# Design review: a nanobody against an archaeal DUF5615 protein

The target is a DUF5615 domain-containing protein from Archaea, and the sequence used may be a single domain of it.

Target sequence: MKFKIDENLPFILKKLIEKEGNFEVDSVYYEGLAGITDIRLLEVCFKEKRILITLDTDFITTDQSHYGIIILRSRKQGKNAIRALFTDFLNNFTLEESKKKITIIEPTQIRIRND

Starting nanobody: QVQLVESGGALVQPGGSLRLSCAASGFTFNSYTSSWYRQAPGKEREWVAAISSIRGFISYEDSVKGRFTISRDDARNTVYLQMNSLKPEDTAVYYCARKVIDGDTRTQYWGQGTQVTVSS

The site centred on the target's L90, N91, N92 and F93, where a helix runs into a loop. Around them lay the acidic helix residues E20, D88, E96 and E97, and K101 on a strand.

All structures and changes in binding described here were computed, and none was measured. Each mutant was built on the best design so far, called the reference, and compared with it. The starting nanobody was the first reference.

## 1. S52N+I101V

Binder S52, in CDR2, grazed target N92, while I101, in CDR3, rested against target N91. Together the swaps were predicted to be harmless, with no real gain, so the reference stayed. The new asparagine hydrogen-bonded to the N92 backbone and the valine still met N91, but binder D62 lost its salt bridge to target K101. Gain and loss may have cancelled.

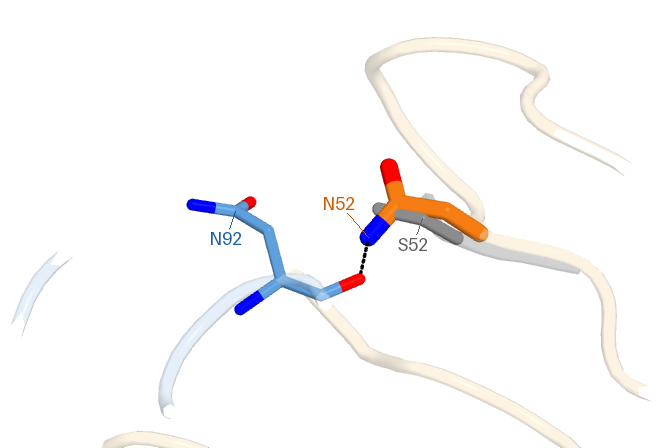
S52N beside target N92, with the old side chain gray, the new one orange and target residues blue. These views use one predicted model apiece and draw its polar contacts as dashes; the text follows the consensus of the predictions, so the two can differ.

## 2. F57Y+I101N

In CDR2, binder F57 lay against target N92 and F93, and binder I101 covered the neighbouring N91. Predicted affinity fell sharply, and the mutant could not be placed reliably on the target. Trading a hydrophobic isoleucine for a polar amide may have weakened packing, but the two swaps were not separated.

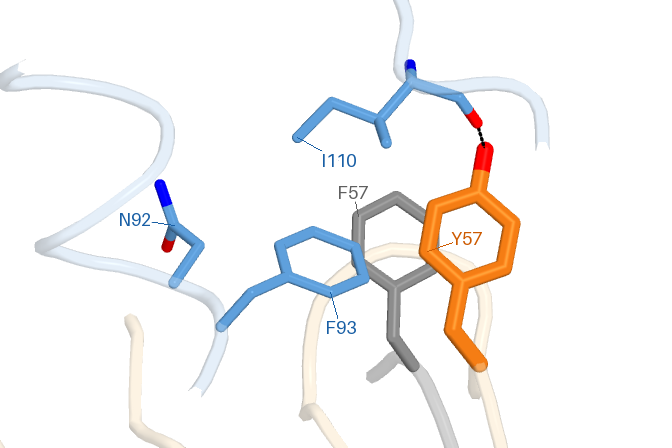
F57Y with target N92, F93 and I110.

## 3. I54R+R106Y

Binder I54, in CDR2, touched target N91. R106, in CDR3, formed a salt bridge with target E20, lay along L90 and N91, and hydrogen-bonded to N91. The mutant was predicted to bind far worse. No dependable complex emerged, so either the charge removed near E20 or the bulk added near N91 could have been responsible.

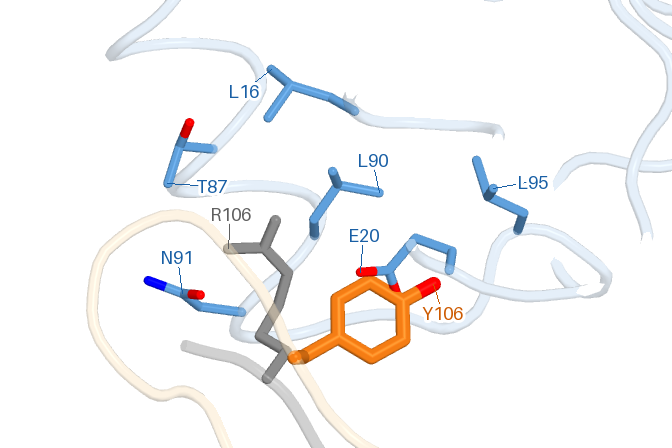
R106Y overlaid on the reference pose, with target E20, L90 and N91.

## 4. K99A

From CDR3, binder K99 paired with target E20 and hydrogen-bonded to the backbone of L90 and F93. The predicted effect of alanine was strongly negative, and the binding geometry became uncertain. Lysine's ammonium group can satisfy a carboxylate and backbone carbonyls at once, so removing it probably cost the binder an anchor.

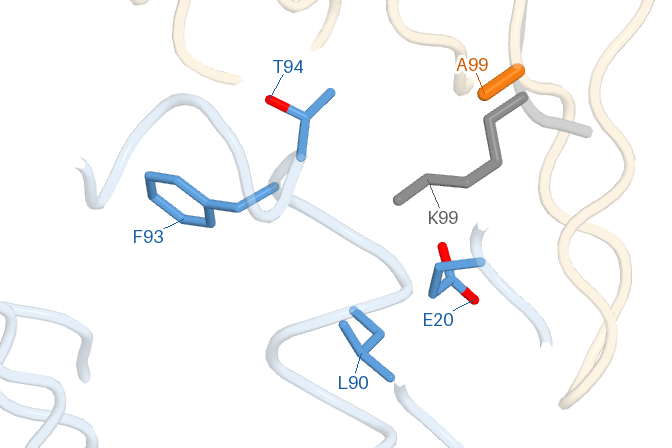
K99A with target E20, L90, F93 and T94.

## 5. R106Y

Here tyrosine was the only swap, replacing the binder arginine that contacted target E20, L90 and N91. Predicted affinity was far lower, with no trustworthy pose. This swap was therefore enough to cause a loss like that of mutant 3, leaving the effect of I54R unknown. Tyrosine can pack and hydrogen-bond, but it has no positive charge to offer E20.

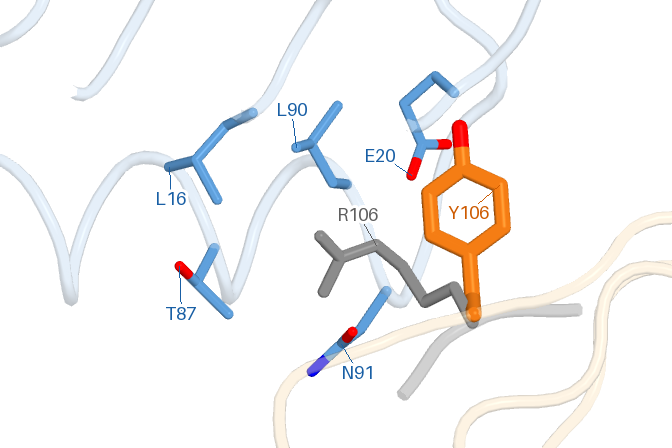
R106Y placed on the reference pose, among target L16, E20, T87, L90 and N91.

## 6. R106N

Binder R106, the partner of target E20, L90 and N91, next became a small polar asparagine. Predicted affinity fell steeply, and the modelled complex was too uncertain to interpret. With both a large and a small neutral residue faring badly, the position seemed to need arginine's combination of reach and charge.

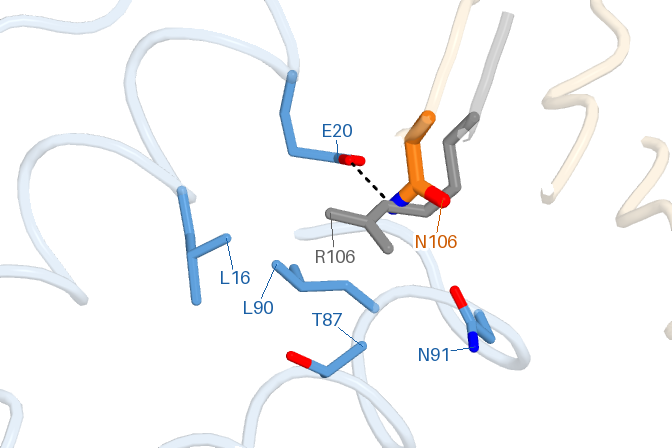
R106N with target L16, E20, T87, L90 and N91.

## 7. S59L

The hydroxyl of binder S59, in CDR2, hydrogen-bonded to target E97. Leucine was predicted to be very harmful. Its contacts could not be established, but it would remove a hydrogen-bond donor and put a branched hydrocarbon beside a carboxylate, which probably suited this acidic spot poorly.

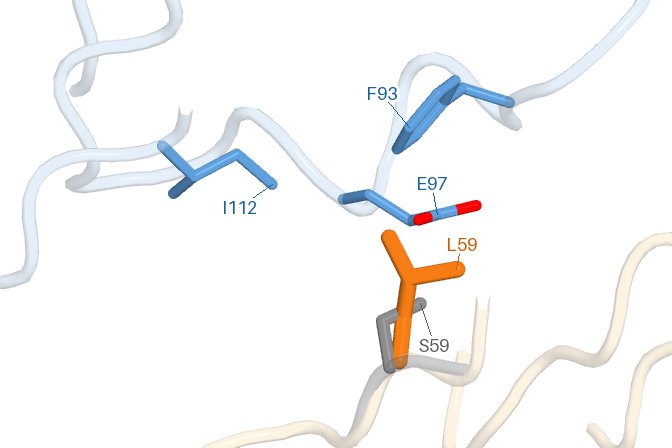
S59L overlaid on the reference pose, with target F93, E97 and I112.

## 8. S59G+R106A

This mutant shortened binder S59, which bonded to target E97, and binder R106, which reached target E20, L90 and N91. It was predicted to bind much worse and had no well-defined placement. Earlier swaps made the missing arginine a likely cause, while glycine's share could not be judged.

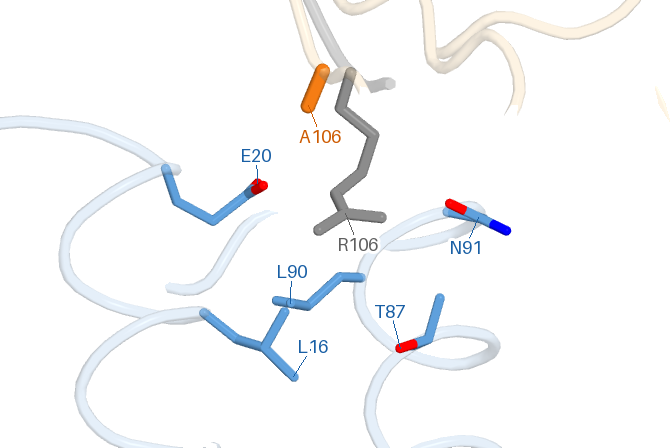
R106A placed on the reference pose, near target E20, L90 and N91.

## 9. K99V

Valine replaced the binder lysine that linked target E20 to the backbone of L90 and F93. Predicted affinity was much lower, and no reliable arrangement was found. Valine offers more hydrophobic surface than alanine, yet both did badly, suggesting that the charged tip of the long lysine was what mattered.

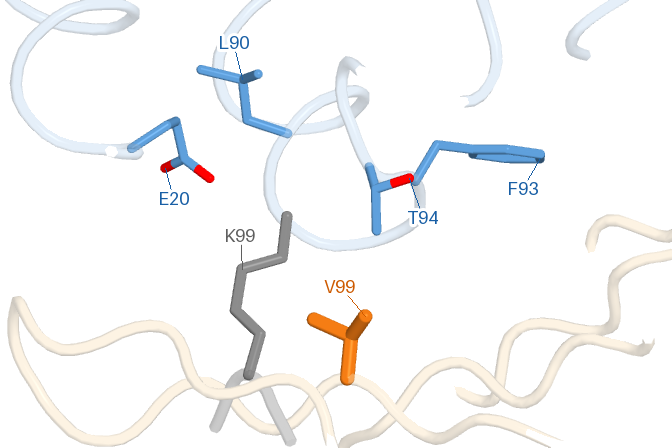
K99V with target E20, L90, F93 and T94.

## 10. F57Y+S59R

Binder F57 sat against target N92 and F93, and binder S59 hydrogen-bonded to target E97. Predicted affinity rose, and the mutant became the reference, carrying both swaps forward.

The tyrosine kept the ring's contacts and also reached target I110, touching it and hydrogen-bonding to its backbone. The arginine formed a salt bridge with E97, lay against F93 and bonded to the N92 backbone. Each appeared to preserve the old residue's role while extending it, though neither was tested alone. Tyrosine's presence in this gain also made I101N the likelier culprit in mutant 2.

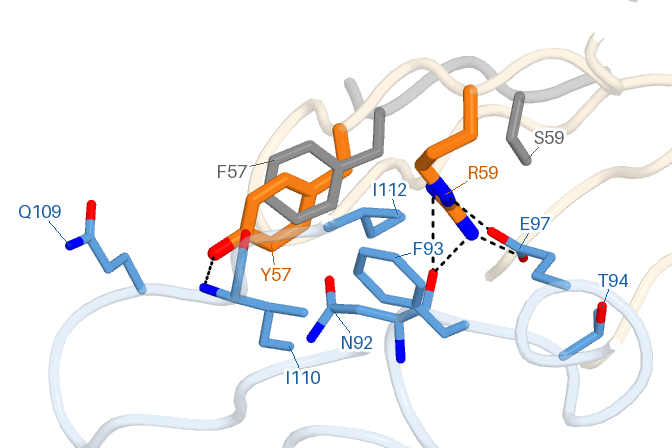
F57Y+S59R with target N92, F93, E97 and I110.

## 11. S52D+Y57F

In the new reference, binder S52 touched and hydrogen-bonded to target N92, while binder Y57 spanned target N92, F93 and I110. The predicted effect was strongly negative, with no credible pose to inspect. Phenylalanine lacks the hydroxyl for the I110 backbone bond, and aspartate brought negative charge toward an already acidic site. Either or both may have contributed.

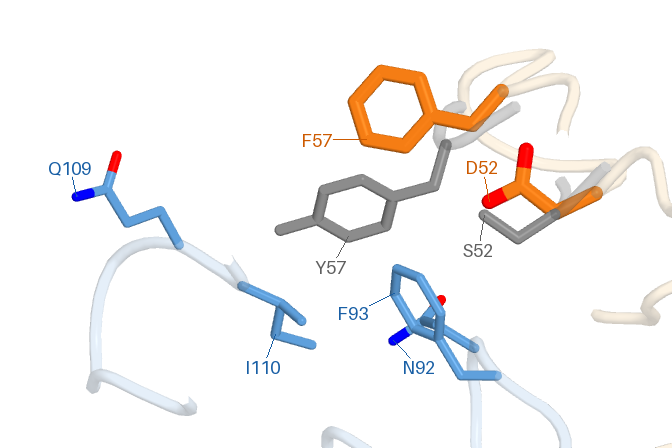
S52D+Y57F with target N92, F93, Q109 and I110.

## 12. I54S+Q108H

Binder I54 now only brushed target N91 and N92, and binder Q108, in CDR3, had no lasting contact. The pair was predicted to be helpful, and both swaps entered the reference.

The serine hydrogen-bonded to target N92, and the histidine both touched and hydrogen-bonded to target E20. Elsewhere, binder K65 gained a salt bridge with target D115, while binder R55 lost a backbone hydrogen bond with N92. Giving two underused positions polar partners plausibly explained the gain, although their separate contributions were unknown.

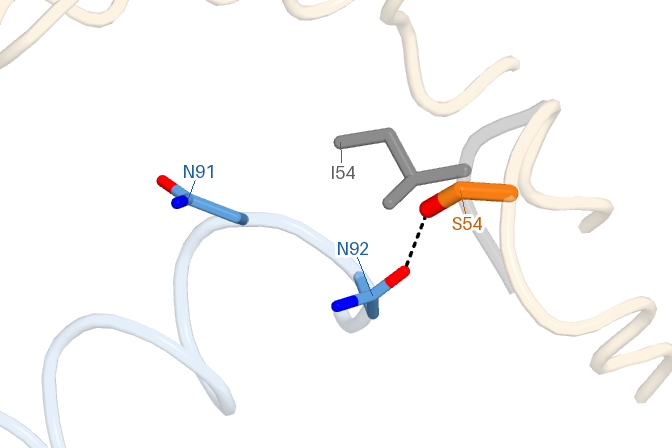
I54S with target N91 and N92.

## 13. Y57Q+H108R

Binder Y57 contacted target N92, F93 and I110, and binder H108 engaged target E20. Predicted affinity fell, and the reference was kept.

The glutamine made no persistent contact, and the arginine left E20 for a salt bridge with target E96. Binder Y37 and R55 gained hydrogen bonds to target T94 and the P107 backbone, respectively, but binder K65 parted from target D115. The new polar contacts apparently did not repay the loss of the ring's packing and the other links.

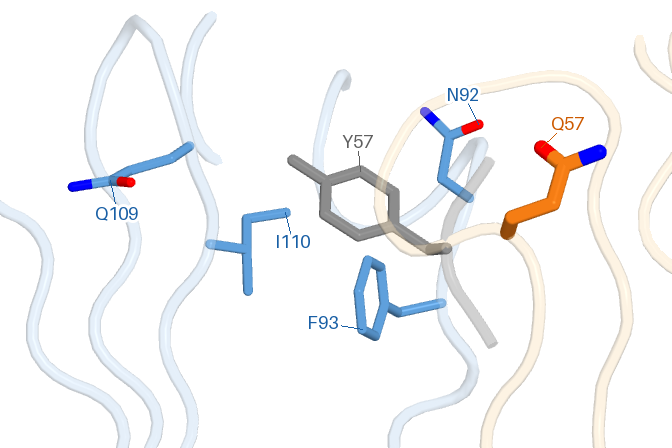
Y57Q with target N92, F93, Q109 and I110.

## 14. S52L+R59Y

Binder S52 rested on target N92, while binder R59 connected target E97, F93 and the N92 backbone. This mutant was predicted to bind far worse, and its position on the target was unresolved. Tyrosine could not supply the salt bridge, and leucine may have crowded N92.

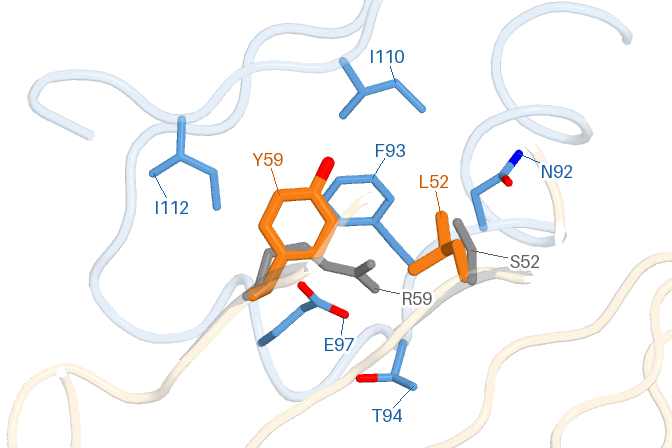
S52L+R59Y overlaid on the reference pose, with target N92, F93 and E97.

## 15. R59S+I101V

Binder R59, in contact with target N92, F93 and E97, returned to serine, and binder I101, against target N91, was shortened. Predicted affinity fell a long way.

The serine still touched and hydrogen-bonded to E97 but reached neither N92 nor F93, while the valine stayed on N91. Binder A50 gained contact with E97, but binder T33 and S52 lost contacts around target N91 and N92. Since I101V had been tolerated in mutant 1, losing the arginine was the more probable cause.

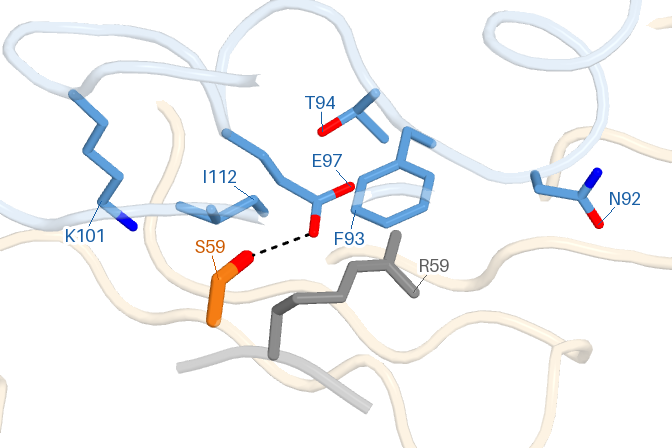
R59S with target N92, F93, T94 and E97.

## 16. R55M+Y57P

Binder R55, in CDR2, formed a salt bridge with target D88, and binder Y57 lay across target N92, F93 and I110. The combination was predicted to be very harmful.

The methionine found no stable partner, and the proline touched only F93. Binder T33 and S52 also lost their packing against N92, and binder K65 its bridge to target D115. Beyond the missing charge and aromatic ring, proline's constrained backbone may have distorted CDR2.

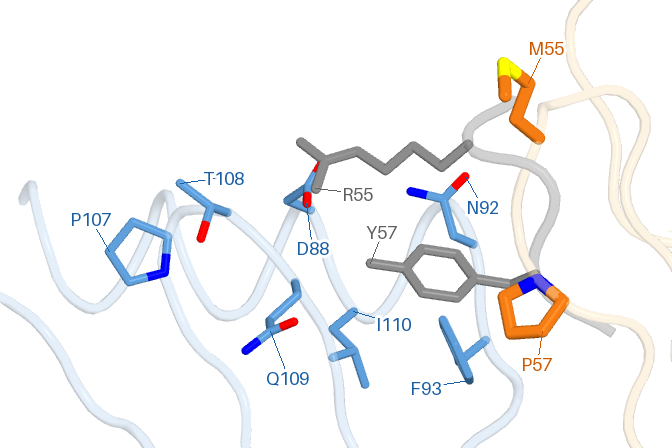
R55M+Y57P with target D88, N92, F93 and I110.

## 17. T33V

Binder T33, in CDR1, touched target N92 and hydrogen-bonded to the backbone of N91 and N92. Predicted affinity was higher with valine, and this mutant became the reference.

The valine kept the N92 packing without either hydrogen bond. Binder H108 gained a bond to the backbone of target E20, and binder R106 stopped packing against N91. These contacts did not readily explain the gain. Valine has nearly the shape of threonine and may simply have been less costly to bury.

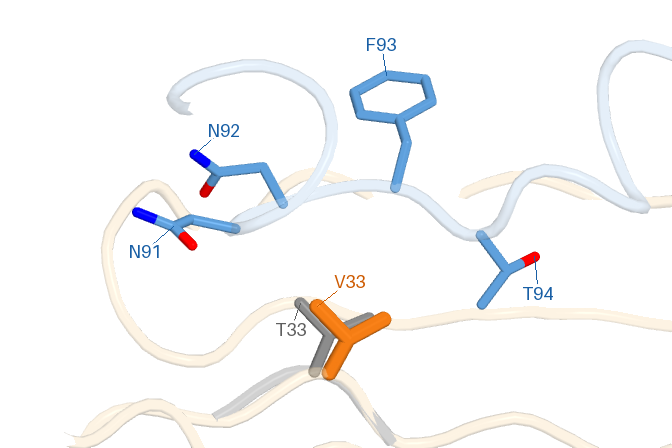
T33V with target N91, N92, F93 and T94.

## 18. R59G+H108A

Binder R59 engaged target N92, F93 and E97, while binder H108 lay against target E20 and bonded to its backbone. Predicted affinity was far lower, so neither swap was kept.

The glycine scarcely reached E97, and the alanine had no consistent contact. Binder R55 gained packing on N92, but binder Y57 lost its bond to target I110, and binder D62 and K65 lost their bridges to target K101 and D115. Trimming both CDRs probably loosened the wider interface.

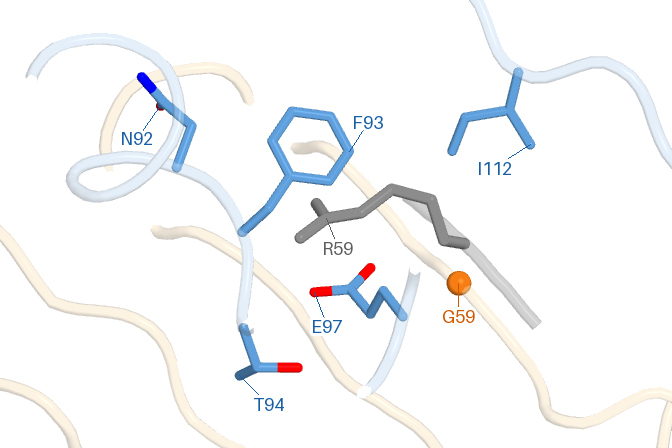
R59G with target N92, F93, E97 and I112.

## The best design

Mutant 17 was the best overall. It carried T33V+I54S+F57Y+S59R+Q108H and was predicted to bind far better than the start, with a confidently modelled interface.

Final sequence: QVQLVESGGALVQPGGSLRLSCAASGFTFNSYVSSWYRQAPGKEREWVAAISSSRGYIRYEDSVKGRFTISRDDARNTVYLQMNSLKPEDTAVYYCARKVIDGDTRTHYWGQGTQVTVSS

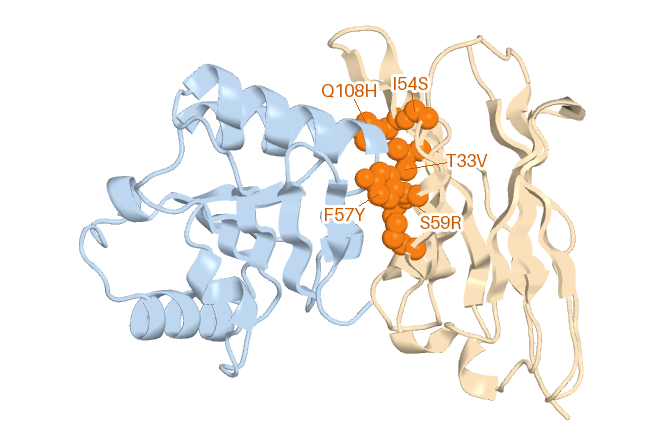
The whole final complex, with the target pale blue, the binder pale orange and side chains that differ from the start as orange spheres.

## What this target wants from a binder

The predictions favored long, positively charged side chains that pair with an acid while also gripping the target's L90 to F93 segment. Binder K99 and R106 did this at target E20, and binder R59 at target E97. The evidence was firmest for K99 and R106, where every single swap brought a large predicted loss.

Around these anchors, the favored binder had tyrosine at 57 to reach target F93 and I110, and compact hydrophobic residues at 33 and 101 against target N92 and N91. It had small polar residues at 52 and 54, arginine at 55 for target D88 and histidine at 108 for target E20. Apart from valine at 33, these preferences came from paired swaps. Binder framework residues Y37 and W47 contacted the target's E96 and E97 patch, and D62 and K65 added salt bridges, but none was varied.

The predictions argued against neutral residues at binder 59, 99 and 106 and against removing the aromatic ring at 57. More tentatively, they disfavored an acidic or bulky residue at binder 52 and a polar one at binder 101.